# Substitutions in a helical minibinder against a bacterial cyclophilin-like protein

The target was a bacterial protein containing a cyclophilin TM1367-like domain, and the sequence used may represent only one domain. Its site combined strands bearing several aromatic side chains with neighbouring loops and a small helical segment.

Target sequence: MPTEIVVIVGEMRLAGFLGDSPTAKALAAALPITGKAQLWGEEIYFPVPQVVADLDDTAAVTVNVGDLGYWPSGRAFCIFFGLTPGSVPGEIRPASAVNLVGRLDGDPCCLKLVPAGATVRVERR

Starting binder, 67 residues: NEFDRVLEAYEQLEALRAERKEEYKKQIREEKDPKKKERLKKEAIEMIEAFSKRLKFYEEIMEELLQ

Folding the sequences together gives this model.
């Protein structure tokens, strides 16, 4: 069963879910998680050092707007809301392969307003 | 080995940064409008900085793995 979550940045509250892959379950067990937003184009990421996972069968080198990822090399939770510096026309590309761990329910375009350093919190809903 | 995986990802990202630099060099060279050319130069710097910040994050991970 998916874990319902909310991503909180300042006044913004974005509903979503974590799936049932091993990485997604490890993240769900670690909730709530929090960190300071690091930006890489239209990707927010922050470390979750308590969650360690290798690439699993959800691993992807391209993502879609609204995807939630886990980046094993950085032990980081990732939120994709648009183009990254690594992207090509028609494909959003993370810096390296990520496990796809969930999605945001709606349009995440408001995340384009989030500055680097903003506190990001992810909780069960 | 985890260090080797991180080093490979780091090197791939360095190569991608180099590719994006060459793409910008071509666009800047071909742009005739001085104002658009200056905007492209600013964009190139911002792109390089974004890659550099992510590469530093990889470097920190590799340093921790050596401890």
């Amino acid at each position: 069963m998916p874990t319902e979550i909310v991503v909180i940045v300042g006044e913004m509250r974005l509903a979503g879910f974590l799936g049932d892959s091993p990485t997604a379950k490890a993240l769900a067990a670690a909730l709530p998680i929090t960190g300071k937003a690091q930006l890489w184009g239209e990707e927010i990421y922050f470390p979750v050092p308590q969650v360690v996972a290798d690439l699993d069968d959800t691993a992807a080198v391209t993502v879609n707007v609204g995807d939630l990822g886990y980046w094993p090399s950085g032990r980081a939770f990732c939120i994709f809301f648009g183009l990254t510096p690594g992207s090509v026309p028609g494909e959003i590309r993370p810096a390296s392969a990520v496990n796809l761990v969930g999605r945001l329910d709606g349009d995440p375009c408001c995340l384009k307003l989030v500055p680097a350093g903003a506190t990001v919190r992810v909780e069960r809903r | 080995n985890e260090f080797d995986r991180v080093l490979e990802a780091y090197e791939q990202l360095e190569a991608l940064r180099a590719e994006r630099k060459e793409e910008y060099k071509k666009q800047i060279r071909e742009e005739k409008d001085p104002k658009k050319k200056e905007r492209l130069k600013k964009e190139a710097i911002e792109m390089i900085e974004a890659f550099s910040k992510r590469l530093k994050f990889y470097e920190e991970i590799m340093e921790e793995l050596l401890q």

The binder's second helix lay against target strand residues W40, Y45 and W71, while its first helix reached the target loop at P85, G86 and S87. All structures and effects described here came from computational prediction, and none was measured. Each design was built on and compared with the best so far, termed the template.

## R54E

The R54E substitution was predicted to impair binding severely. In the second helix, R54 had rested against target W40, Y45, W71 and A95 and formed a salt bridge with target E43. The glutamate variant could not be placed reliably, so repulsion from E43 remained a plausible inference only.

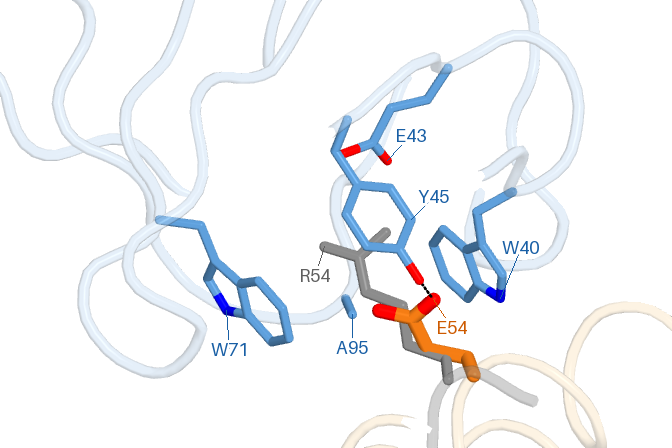
R54E with target W40, E43, Y45, W71 and A95, showing the old side chain in gray, the new in orange and target residues in blue. Each close-up shows one of several predicted models, with close polar atoms joined by dashes; a bond that most other predictions lack is treated as absent in the text.

## F57Y

With F57Y, the modelled complex appeared far more stable, and this design became the template. The second-helix ring stayed against target Q38, Y45, W71 and G74, lost target P47, and gained a hydrogen bond to the G74 backbone. The added hydroxyl probably anchored an already well-seated ring.

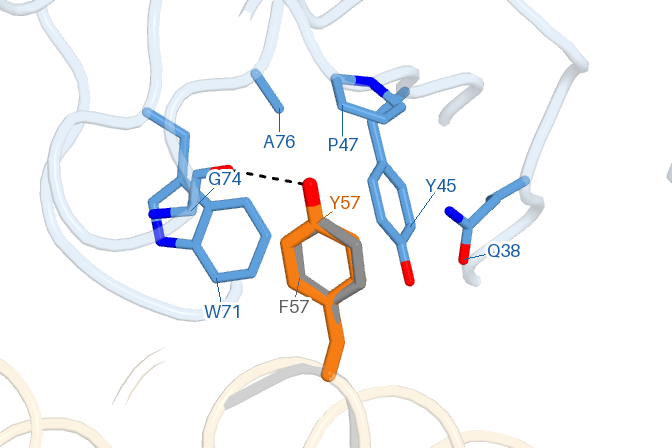
F57Y among target Q38, Y45, P47, W71, G74 and A76.

## F51N

The template was predicted to bind far better than the F51N design. In the second helix, asparagine exchanged phenylalanine's packing against target W40 and P85 for a hydrogen bond to W40. Binder L16 gained contact with W40, but binder A50 lost its hydrogen bond there, and binder L13 and Y57 parted from target A95 and Q38, respectively. The ring seemed to support the surrounding interface as well.

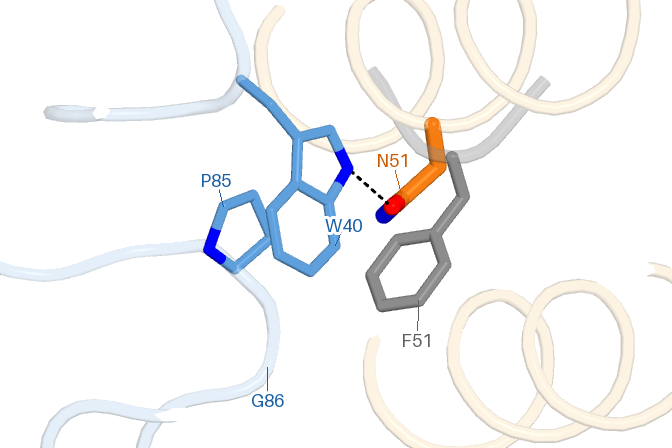
F51N beside target W40, P85 and G86.

## A50G

For A50G, computed binding strength fell sharply. Second-helix A50 had touched target P85 and hydrogen-bonded through its backbone to target W40, which glycine only grazed. Binder R5 also lost a salt bridge with target D54, and binder V6 its contact with target S73. Glycine's flexibility and missing methyl group may have loosened the helix.

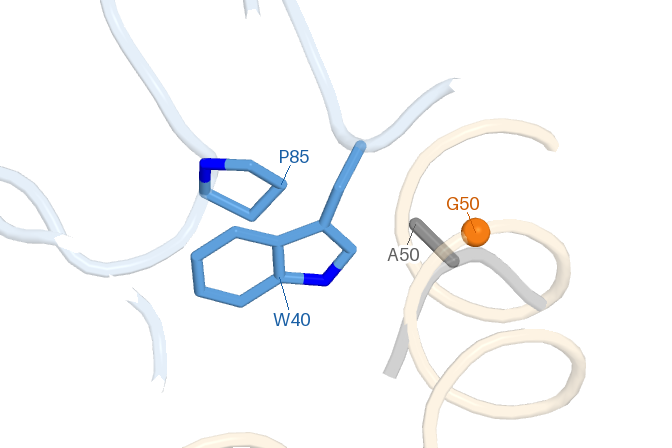
A50G next to target W40 and P85.

## R54I

Against the template, R54I was predicted to give a much poorer binder. Isoleucine preserved the packing against target W40, Y45, W71 and A95, but not the salt bridge to E43. Elsewhere, binder Y57 gained target P47 and binder V6 lost target S73. Nonpolar contact alone apparently could not replace the charge pair.

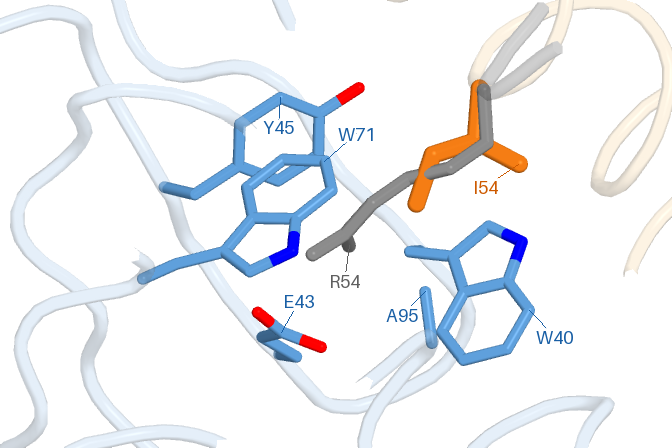
R54I with target W40, E43, Y45, W71 and A95.

## L16S

When modelled, L16S appeared to weaken binding greatly. First-helix L16 had merely brushed target G86, and serine made no lasting contact, a difference too small to explain the result. The effect may have been indirect: binder V6 and L13 lost target S73 and W40, respectively, although binder F51 gained G86.

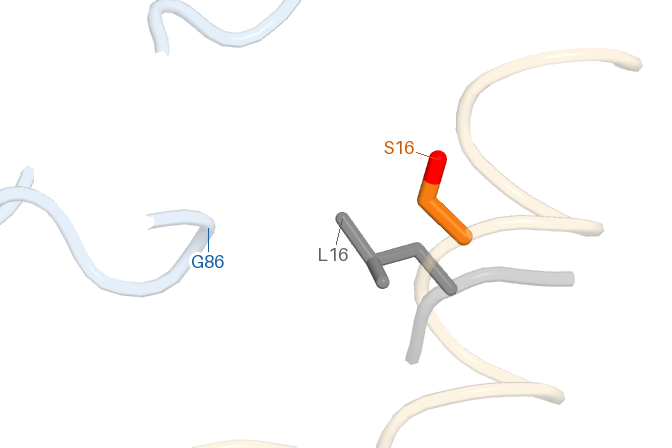
L16S near target G86.

## R20F

Carrying R20F, the predicted complex was far less stable than with the template. From the first helix, R20 had hydrogen-bonded to the backbone of target P85, G86 and S87. A phenyl ring cannot donate such bonds, although the variant's placement was too uncertain to interpret.

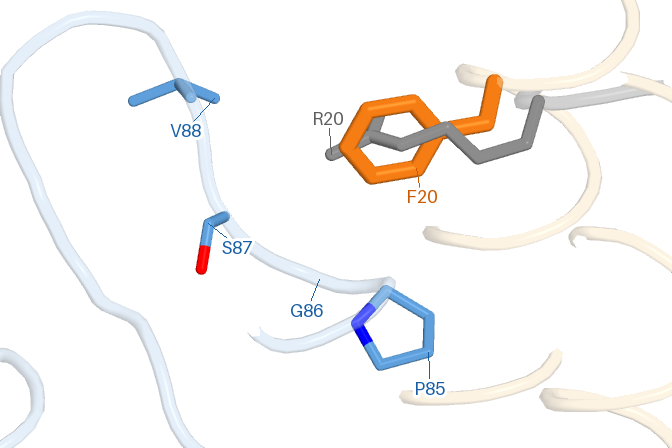
R20F at target P85, G86, S87 and V88.

## R20T

The R20T design was expected to fall far short of the template as a binder. Threonine made no persistent target contact, probably because its hydroxyl could not reach the loop backbone. A new contact between binder M47 and target P85 did not compensate.

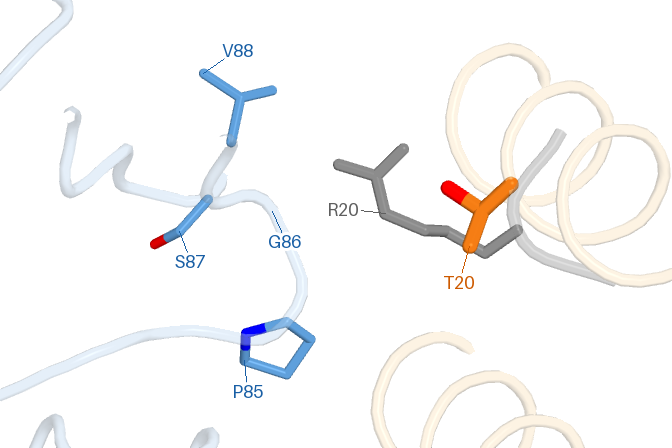
R20T beside target P85, G86, S87 and V88.

## R20V

Predicted affinity also dropped steeply with R20V. Valine likewise lost the loop hydrogen bonds while binder M47 settled against target P85. Together, the aromatic, small polar and small nonpolar replacements suggested a need for both length and hydrogen-bond donors.

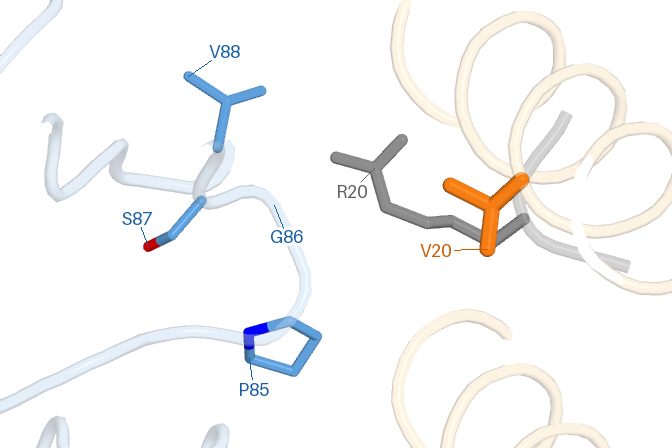
R20V with target P85, G86, S87 and V88.

## M47T

M47T was predicted to improve the binder and was carried forward alongside F57Y. In the template, second-helix M47 had no consistent target contact, and threonine only skimmed target P85. The contacts did not explain the gain.

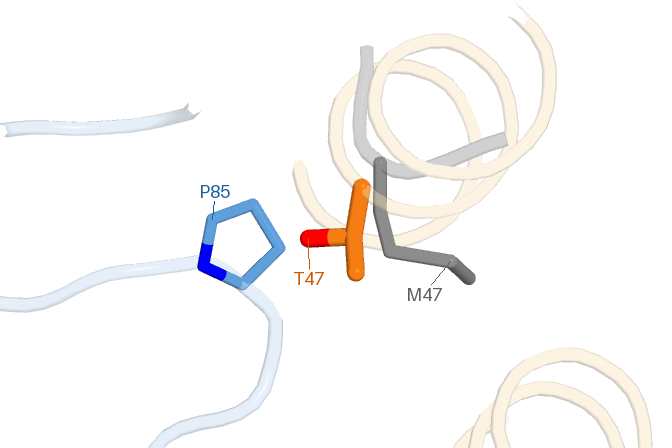
M47T near target P85.

## Y58L

Modelling Y58L indicated enhanced binding, and the substitution joined the template. Second-helix Y58 had lain against target W71 and hydrogen-bonded to target S96. Leucine gave up that bond, kept W71 and added target S73, suggesting that a compact nonpolar fit mattered more here than the polar link.

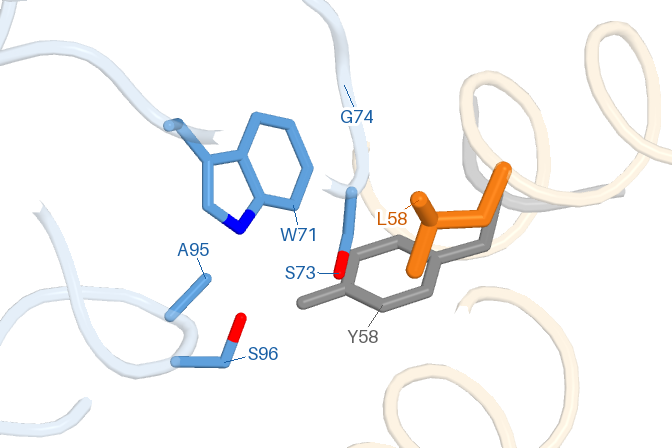
Y58L among target W71, S73, G74, A95 and S96.

## R54N

With R54N, the computed complex appeared much less stable. Asparagine touched target W40 and hydrogen-bonded to target Y45, but lost W71, A95 and the E43 salt bridge. It was presumably too short to span these target residues, and it lacked a charge.

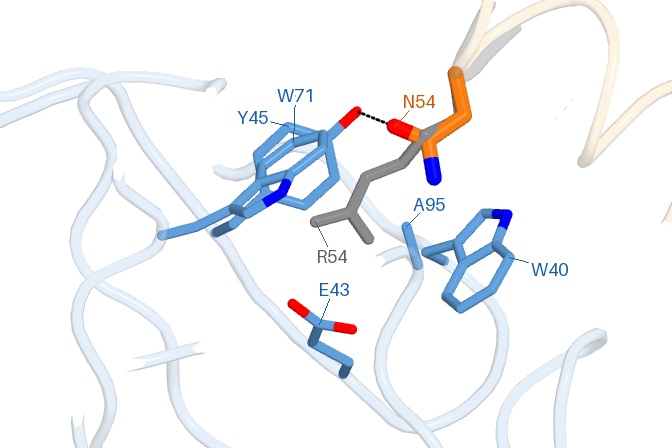
R54N beside target W40, E43, Y45, W71 and A95.

## Y57F

The template was predicted to bind better than the Y57F reversion. Phenylalanine recovered contact with target P47 but forfeited the hydrogen bond to the target G74 backbone, supporting the hydroxyl's value in a binder that now carried T47 and L58.

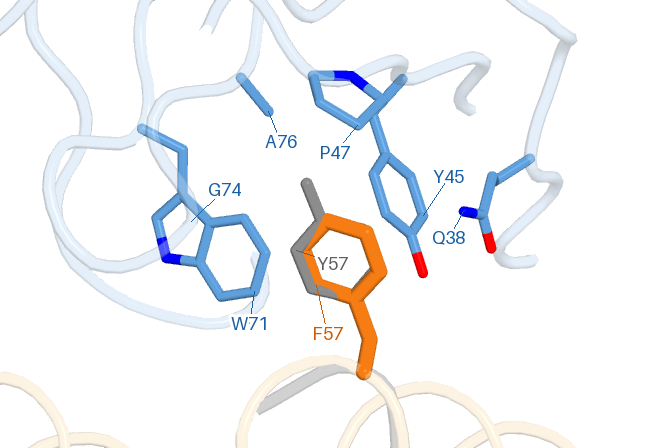
Y57F with target Q38, Y45, P47, W71, G74 and A76.

## A50L

For A50L, predicted binding strength stayed about the same, and the template kept alanine. Leucine retained the backbone hydrogen bond to target W40 and the contact with target P85. It added packing against W40, and binder Y57 gained target P47, without evident benefit. Unlike glycine, both alanine and leucine favor helices, which may have been the main requirement.

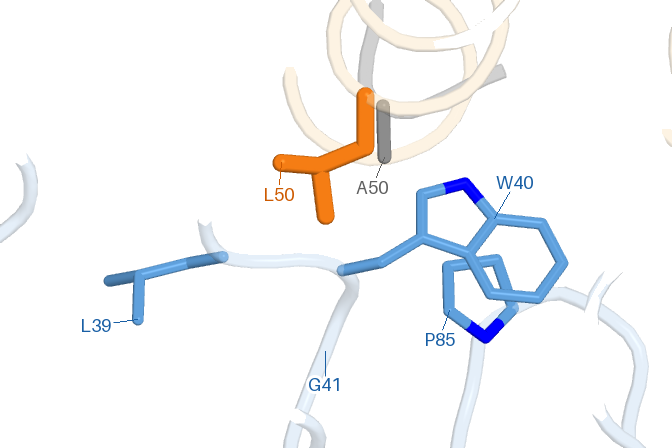
A50L next to target L39, W40, G41 and P85.

## R54Y

Relative to the template, R54Y was predicted to leave a far weaker binder. Tyrosine maintained contact with target W40, Y45, W71 and A95 and even hydrogen-bonded to target E43. A neutral hydrogen bond thus seemed a poor replacement for the salt bridge.

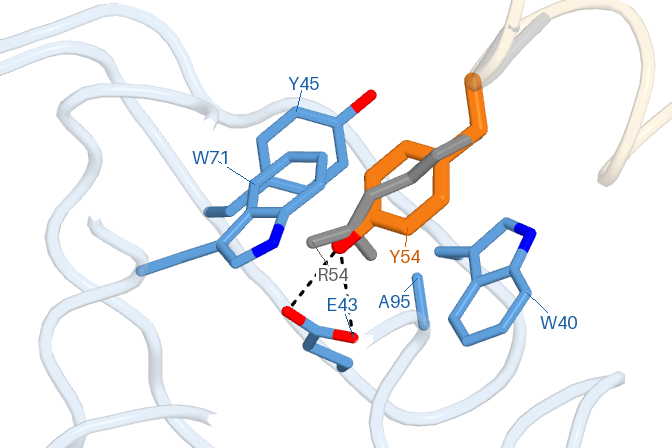
R54Y among target W40, E43, Y45, W71 and A95.

## Y57N

In the model, Y57N appeared to impair binding. Asparagine hydrogen-bonded to target Q38 and Y45 and still touched target W71, but lost both interactions with target G74. Binder I61 gained packing and binder E64 a salt bridge, both with target R75, which apparently did not offset removal of the ring and hydroxyl.

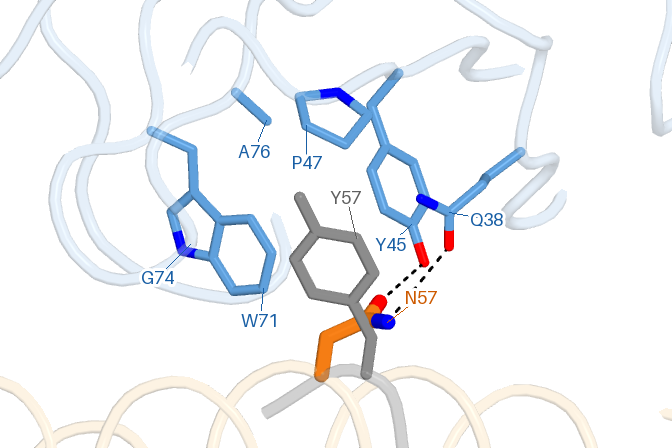
Y57N beside target Q38, Y45, P47, W71, G74 and A76.

## M47T+F57Y+Y58L

The best design overall carried M47T+F57Y+Y58L. It was predicted to bind far better than the starting binder, and its interface was modelled with confidence.

Final sequence: NEFDRVLEAYEQLEALRAERKEEYKKQIREEKDPKKKERLKKEAIETIEAFSKRLKYLEEIMEELLQ

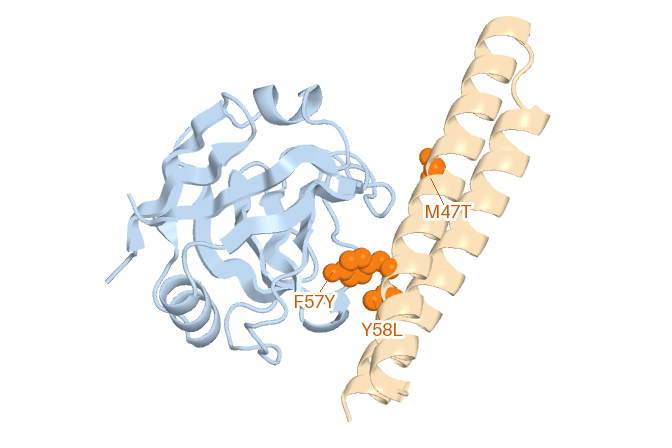
The final complex, with the target in pale blue, the binder in pale orange and side chains differing from the start as orange spheres.

Against this target, the predictions favored a binder anchored by two arginines. Binder R54 lay across target W40, Y45 and W71 while pairing with E43, and every replacement tried, acidic or neutral, was heavily penalized even when packing survived. Binder R20 reached the backbone of target P85, G86 and S87, where the short and aromatic alternatives fared far worse.

Around these anchors, the predictions favored tyrosine at binder position 57, offering both a ring and a donor for the target G74 backbone, and leucine over tyrosine at 58. They preferred the hydrophobic F51 and L16 to the small polar replacements tried, and accepted alanine or leucine at 50 but not glycine. Threonine was preferred to methionine at 47 for no clear structural reason. The changes to avoid were those that removed either arginine, put glycine at 50, or traded substantial nonpolar side chains for small polar ones, even when these formed new hydrogen bonds.